The starting design is a helical minibinder of 92 residues, set against a RelE/ParE family toxin from a type II toxin-antitoxin system of Collinsella.

Target sequence: MRFHVQETEAALEDLREALAYLNYSAGGSSASKHVLEAYEKAIGLLETMPDGFPLATDPLISSLGYRWIAVASYIAVYTVDRECGVVYIERIFRKSRNWRALLGA

Starting design: SGEFLKELLERIGVPPESPSFQLLYALLMARFEREYANVLGKSDKEAAERHMERAAEKIDKEEIEKLRKGGDIAEAINRLVDRILEDLEAAR

Computed backbone of the complex, before any changes:
């Protein structure tokens, strides 16, 4: 079964901020292009194997169904609606954020 | 603002100082906004916040306390989400 991957508005804002940060920083357009390419690859993986990536390690976050996938130096946190065949990318965080330990990244 | 959601999380037993509070808040705000956008047919954060606040005012405090004492915080969160979405559909 092939899932439809859909971003929340918050996730789209997260991605825009990440790309803007990278373009402004020492990494420049090369770093932002790398993240975008990793993001497109992650979407493709989620379309065919949404259960192939870990649940969060925090018991409460895990019990709510939150999973994560690496996107270069970032983490995409997502949920799966199996009845509708949709993967929701809920947020995108940089790995250096406080809650990476809660996710297991 | 999402102040109402922070107050509700505290009531159901998610301590505001816990590491999971900020992550859970960020994830739930994203979920509420997308659910409201699906029902409204458009993205409108202010309308979503107004509906969430209105729904939160209707939540039975005694029911929340039972869920908190039962120790199933995940179930309490899911019931909160269901109540908020029910209110949105009723107002449509």
């Amino acid at each position: 079964m092939r899932f439809h991957v859909q971003e929340t508005e918050a996730a789209l804002e997260d991605l825009r901020e990440a790309l803007a940060y990278l373009n402004y920083s020492a990494g420049g357009s090369s770093a932002s292009k790398h993240v975008l390419e990793a993001y497109e690859k992650a979407i493709g993986l989620l379309e065919t194997m949404p259960d192939g990536f870990p649940l969060a390690t925090d018991p409460l976050i895990s019990s709510l169904g939150y999973r994560w996938i690496a996107v270069a130096s970032y983490i995409a946190v997502y949920t799966v609606d199996r009845e509708c065949g949709v993967v929701y990318i809920e947020r995108i965080f940089r790995k250096s954020r406080n809650w990476r330990a809660l996710l297991g990244a | 603002s999402g102040e109402f959601l922070k107050e509700l999380l505290e009531r159901i037993g998610v301590p505001p100082e816990s590491p999971s509070f900020q992550l859970l808040y960020a994830l739930l705000m994203a979920r509420f906004e997308r659910e409201y956008a699906n029902v409204l047919g458009k993205s409108d954060k202010e309308a979503a916040e107004r509906h969430m606040e209105r729904a939160a005012e209707k939540i039975d405090k005694e029911e929340i306390e039972k869920l908190r004492k039962g120790g199933d915080i995940a179930e309490a969160i899911n019931r909160l989400v269901d109540r908020i979405l029910e209110d949105l559909e009723a107002a449509r």

The binder's second helix makes most of the contacts. Its Leu23 nestles among the target's Ile61, Phe93, Trp99, Leu102 and Leu103, and its Leu27 lies against the target's Tyr66, Val77 and Arg91. Binder Arg34 and Lys45 form salt bridges with target Glu90 and Glu13, while Ile73 and Ile77, on the fifth helix, cover target Leu60 and Leu64.

All structures and binding effects here are computed, not measured. Every mutation is in the binder, and each mutant is compared with its parent, the best design so far.

## Positions 28, 74 and 77

Do Leu28→Ala, Ala74→Val and Ile77→Phe tend to improve binding or spoil it? They are predicted to spoil it badly. Val74 now presses on target Leu60 and Ser63, Phe77 still covers target Leu64, and Ala28 grazes target Tyr66 as leucine did. The contacts offer no clear explanation.

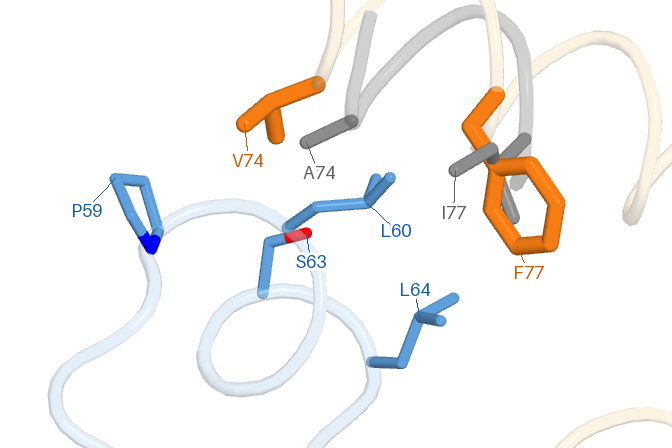
Ala74→Val and Ile77→Phe near target Leu60, Ser63 and Leu64, with the old binder laid onto the new pose, old side chains gray, new ones orange and target residues blue. Dashes in these pictures mark polar contacts in a single prediction; some don't hold up in repeat predictions, and the text doesn't count them.

## Positions 20, 23 and 30

Does the mutant with Ser20→Asn, Leu23→Asn and Ala30→Val lose affinity? Yes, predicted affinity falls steeply, and no reliable complex emerges. A polar amide in Leu23's hydrophobic pocket is a plausible cause, though the other two mutations may contribute.

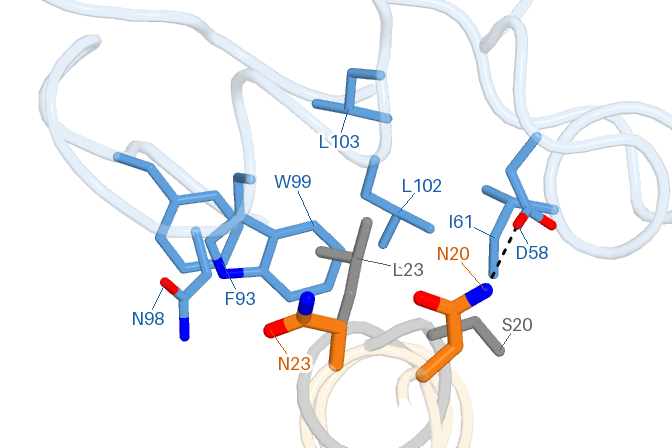
Leu23→Asn and Ser20→Asn near target Ile61, Phe93, Trp99 and Leu102.

## Positions 24, 34 and 74

Will the target be held less tightly after Leu24→Ile, Arg34→Thr and Ala74→Met? Yes, far less tightly, by prediction. Thr34 keeps target Thr8 but gives up Tyr88 and the Glu90 salt bridge. Binder Arg31 takes over that bridge, and Ile24 and Met74 both pack against target Leu60, yet these gains evidently do not compensate.

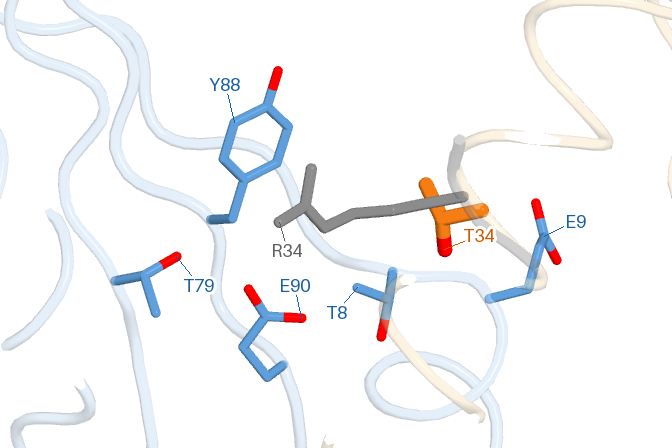
Arg34→Thr beside target Thr8, Tyr88 and Glu90.

## Position 28

Is Leu28→Phe an upgrade over the parent? No, it is a predicted downgrade. Both side chains only brush target Tyr66, so the larger ring adds no real packing. Why it does harm is unclear.

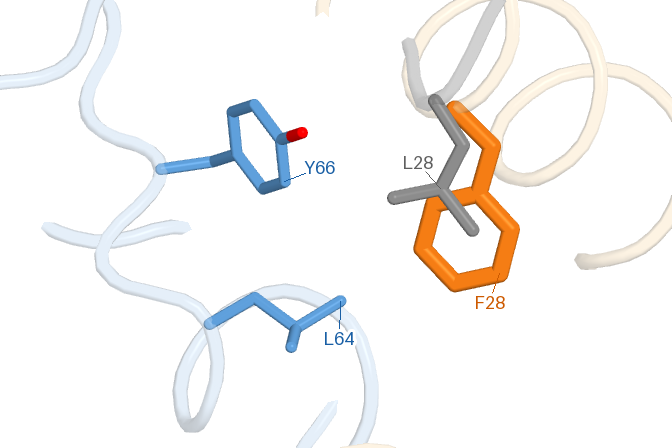
Leu28→Phe near target Leu64 and Tyr66.

## Positions 4, 20 and 89

Do Phe4→Tyr, Ser20→Ala and Glu89→Lys help binding or hurt it? They are predicted to help, and this mutant becomes the parent. Positions 4 and 89 have no lasting contact with the target, and Ala20, like serine, just skims target Asp58, Ile61 and Leu102. Binder Ile73 even loses target Leu60. Alanine may suit a helix beside greasy residues, but no single mutation can claim the gain.

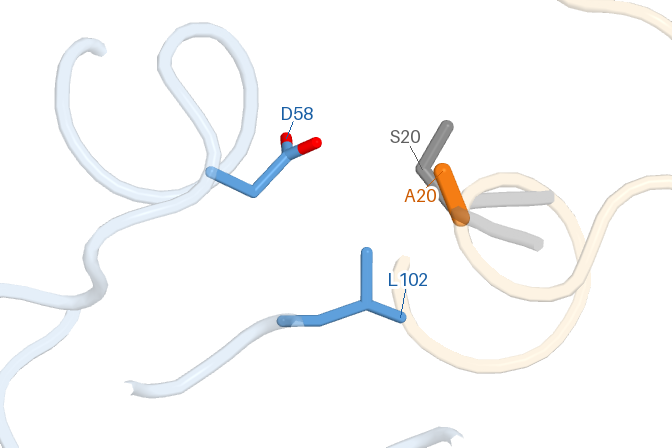
Ser20→Ala near target Asp58 and Leu102.

## Position 34

Does Arg34→Met cost affinity? Yes, a great deal in the prediction, which finds no dependable placement for the binder. Arginine lies along target Thr8 and Tyr88 and pairs with Glu90. Methionine offers a long chain without the charge, which suggests that the salt bridge matters.

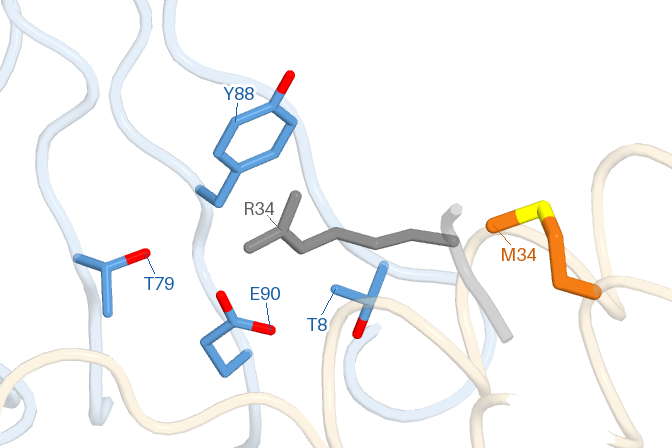
Arg34→Met laid onto the parent's pose, near target Thr8, Tyr88 and Glu90.

## Position 23

Will the grip be looser after Leu23→Ser? Yes, it is predicted to loosen. Serine keeps target Trp99 and hydrogen-bonds to Asn98, but no longer reaches Ile61, Phe93, Leu102 or Leu103. Binder Leu24 also loses target Ile61, although Leu27 and Ile73 pick up packing. A hydrogen bond seems poor payment for a vacated hydrophobic pocket.

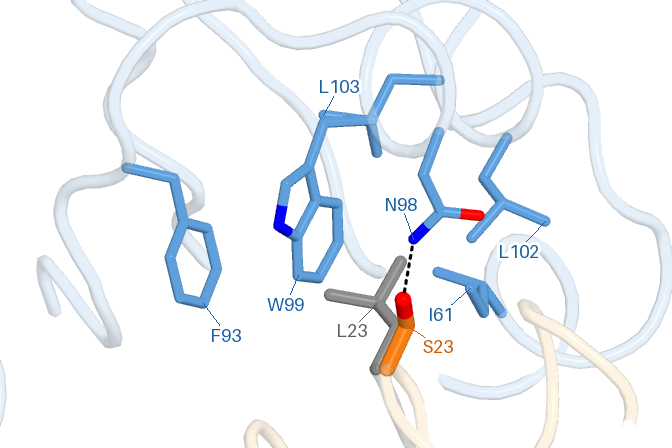
Leu23→Ser among target Ile61, Phe93, Asn98, Trp99 and Leu102.

## Position 45

Is Lys45→Arg a step up from the parent? Yes, it is a predicted upgrade, and it is carried forward into the new parent. The salt bridge from the third helix to target Glu13 persists, and binder Ile73 regains target Leu60. Arginine's flat guanidinium group can engage both oxygens of a carboxylate, which may make a better bridge.

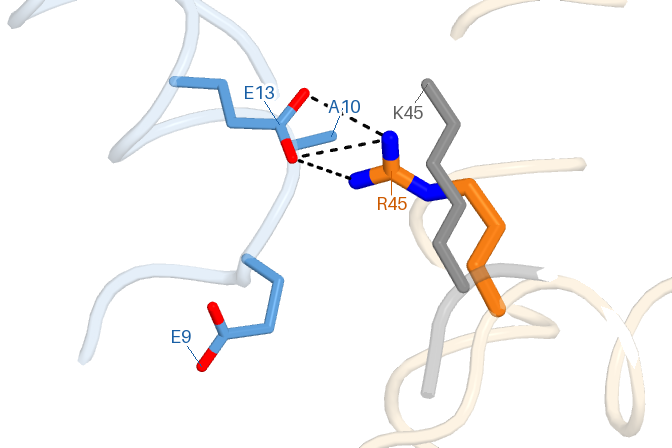
Lys45→Arg near target Glu9, Ala10 and Glu13.

## Positions 43, 66 and 82

Do Ser43→Gly, Lys66→Arg and Asp82→Glu improve binding or spoil it? They spoil predicted binding severely. In the parent, the loop residue Ser43 rests against target Glu9. Glycine drops that contact, and binder Leu24 slips off target Ile61. Positions 66 and 82 stay clear of the target, so a floppier loop is a suspect, though an unproven one.

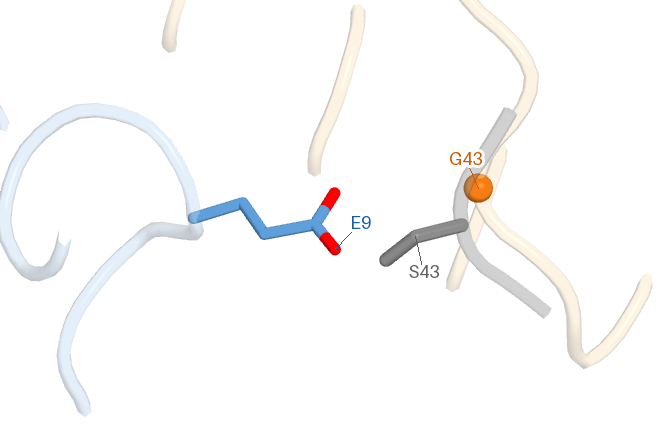
Ser43→Gly beside target Glu9.

## Positions 27, 43 and 78

Is affinity lost with Leu27→Val, Ser43→Tyr and Asn78→Leu? Yes, the predicted loss is large, and the binding geometry becomes uncertain. The parent's Leu27 spans target Ile61, Tyr66, Val77 and Arg91, a reach that valine may lack. Leu78 also cannot make asparagine's side-chain hydrogen bond to target Ser63, so the blame may be shared.

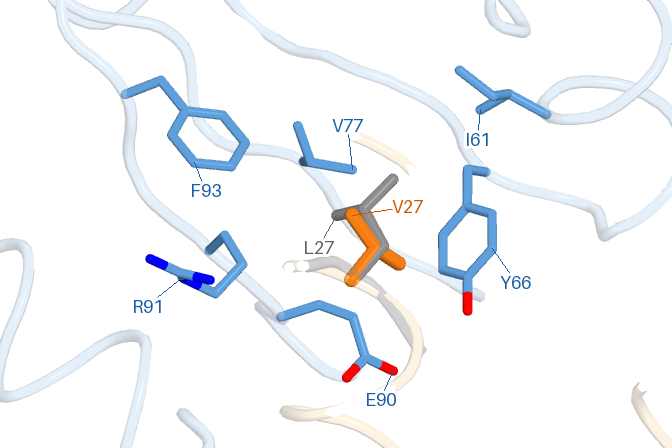
Leu27→Val among target Ile61, Tyr66, Val77 and Arg91.

## Positions 19, 28 and 43

Will binding be weaker after Pro19→Val, Leu28→Tyr and Ser43→His? Yes, it is expected to be much weaker. Val19 firms up light contacts with target Asn98 and Leu102, Tyr28 does the same with target Leu64, and His43 keeps target Glu9. The contacts leave the loss unexplained, but show that more touching need not be better.

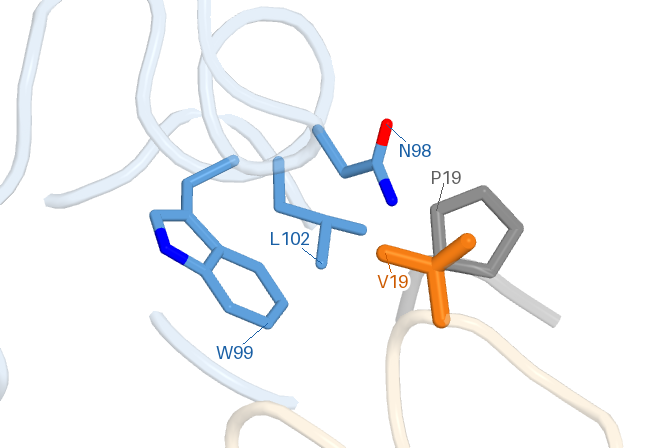
Pro19→Val near target Asn98, Trp99 and Leu102.

## Positions 27, 28 and 30

Do Leu27→Glu, Leu28→Ala and Ala30→Ile make an upgrade? No, they make a steep predicted downgrade, without a trustworthy complex. Glutamate would bring charge into a largely hydrophobic site, and isoleucine might crowd target Arg91, where alanine fits closely. Their effects cannot be separated from that of Ala28.

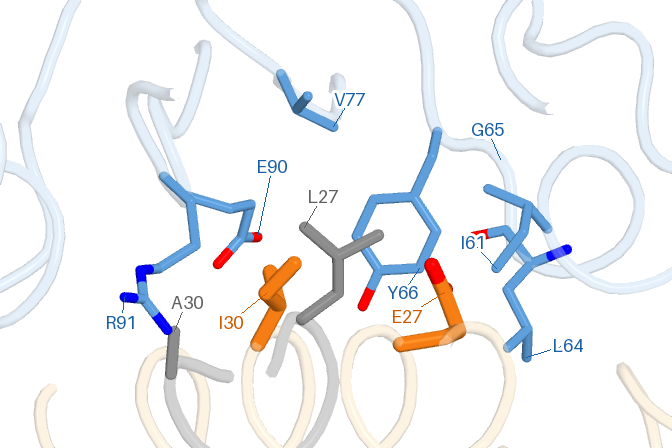
Leu27→Glu and Ala30→Ile laid onto the parent's pose, near target Ile61, Tyr66, Val77 and Arg91.

## Position 27

Does Leu27→Arg tend to help or harm binding? It is predicted to harm it greatly, leaving the binder's position unresolved. This lone mutation puts a long cation where leucine meets target Ile61, Tyr66, Val77 and Arg91. Along with the valine and glutamate mutants, it suggests a site that wants both leucine's shape and its hydrophobicity.

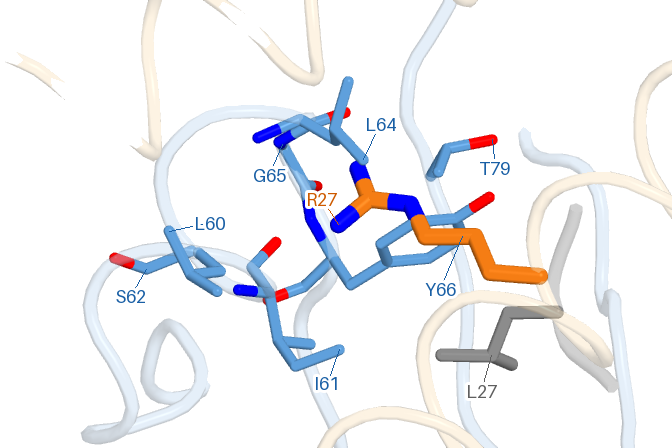
Leu27→Arg laid onto the parent's pose, near target Ile61, Leu64 and Tyr66.

## Positions 23, 28 and 34

Does the mutant with Leu23→His, Leu28→Tyr and Arg34→Ile lose affinity? Yes, heavily by prediction, and no convincing arrangement is found. It puts a polar ring in the pocket by target Trp99 and removes the charge facing target Glu90. All three positions have already proved sensitive to single mutations.

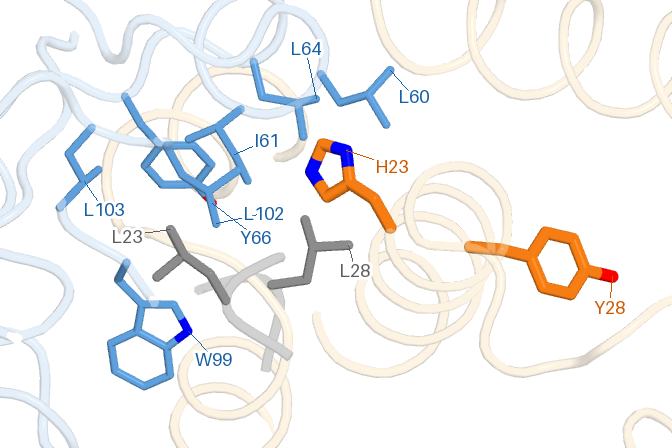
Leu23→His and Leu28→Tyr laid onto the parent's pose, near target Ile61, Tyr66, Trp99 and Leu102.

## Position 12

Will the target be bound less tightly after Ile12→Val? Yes, less tightly in the model. Neither side chain on this first helix keeps contact with the target, so any effect is presumably indirect, perhaps through the binder's own packing.

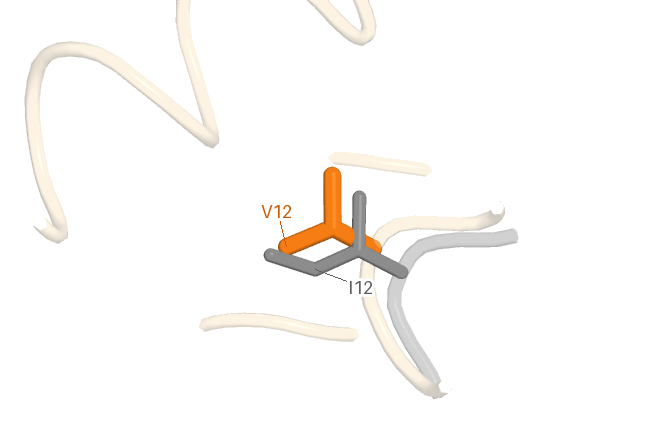
Ile12→Val, with no target residue close enough to draw.

## Position 2

Is Gly2→Ile an improvement on the parent? No, it is a predicted step down. This loop position near the amino terminus stays off the target in both designs, and the contacts supply no reason.

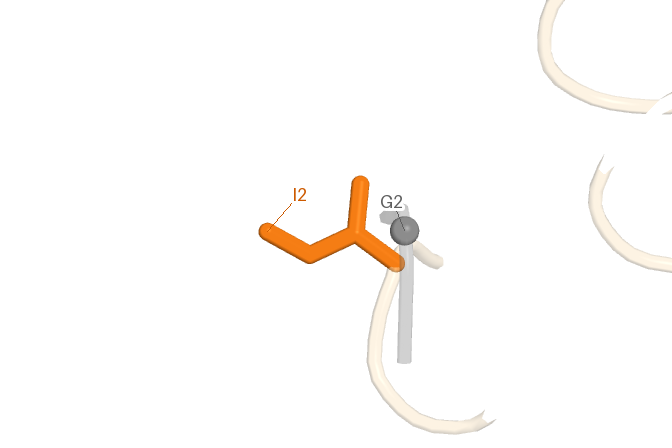
Gly2→Ile, with no target residue near enough to show.

## Position 78

Does Asn78→Arg improve binding or spoil it? It seems to do neither in the prediction, and the parent stays. The hydrogen bond to target Ser63 gives way to packing against that residue, while binder Pro19 and Ala30 settle against target Asn98 and Thr8. That hydrogen bond appears replaceable.

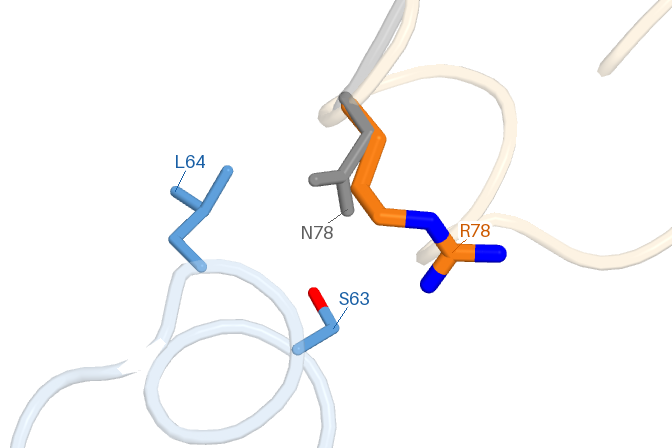
Asn78→Arg beside target Ser63 and Leu64.

## Position 33

Does Glu33→Asp give up affinity? Yes, predicted affinity drops. Glutamate grazes target Glu9 and Ala10, whereas the shorter aspartate grazes only Glu9. Binder Ile73 loses target Leu60 as Asn78 gains target Leu64. Aspartate is the poorer helix former, which may unsettle the second helix.

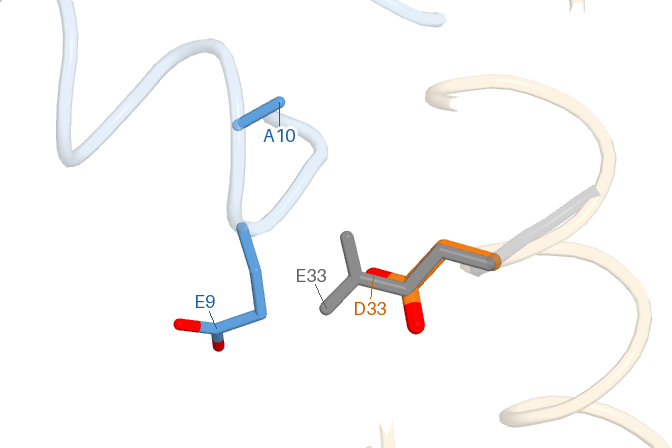
Glu33→Asp near target Glu9 and Ala10.

## Back to position 28

Will the hold weaken after Leu28→Arg? Yes, it is predicted to weaken sharply, and the complex cannot be modelled with confidence. Leu28 only skirts target Leu64 and Tyr66. Since phenylalanine also fares worse, leucine may be a close fit here, perhaps supporting the binder's own fold.

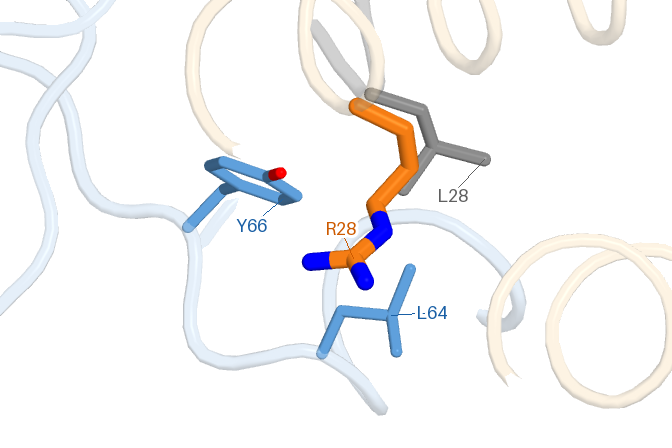
Leu28→Arg near target Leu64 and Tyr66.

## What the target wants

The best design carries Phe4→Tyr, Ser20→Ala, Lys45→Arg and Glu89→Lys. It is predicted to bind better than the start, through a confidently modelled interface.

Final design: SGEYLKELLERIGVPPESPAFQLLYALLMARFEREYANVLGKSDREAAERHMERAAEKIDKEEIEKLRKGGDIAEAINRLVDRILEDLKAAR

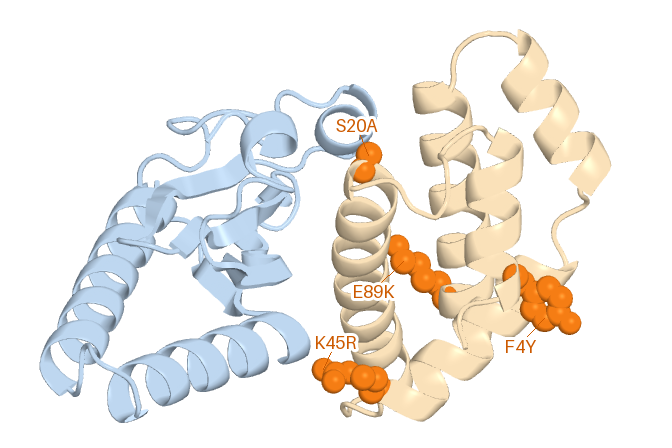
The final complex, with the target pale blue, the binder pale orange and side chains that differ from the start as orange spheres.

The predictions favor a hydrophobic center on the binder's second helix, with Leu23 in the pocket around target Trp99 and Leu102, and Leu27 against target Ile61, Tyr66 and Val77. They also favor positive charges facing the target's acids: Arg34 at Glu90, and arginine over lysine at position 45 for Glu13.

Around these, the favored design keeps small residues at binder positions 20, 30 and 43, and isoleucines at 73 and 77 over target Leu60 and Leu64, although none of these is tested alone. Position 78 accepts asparagine or arginine.

The predictions argue against polar or charged replacements for the two central leucines, against neutralizing position 34, and against adding bulk at the rim merely to gain contacts. They also favor keeping Gly2, Ile12, Leu28 and Glu33, which matter despite little or no contact with the target.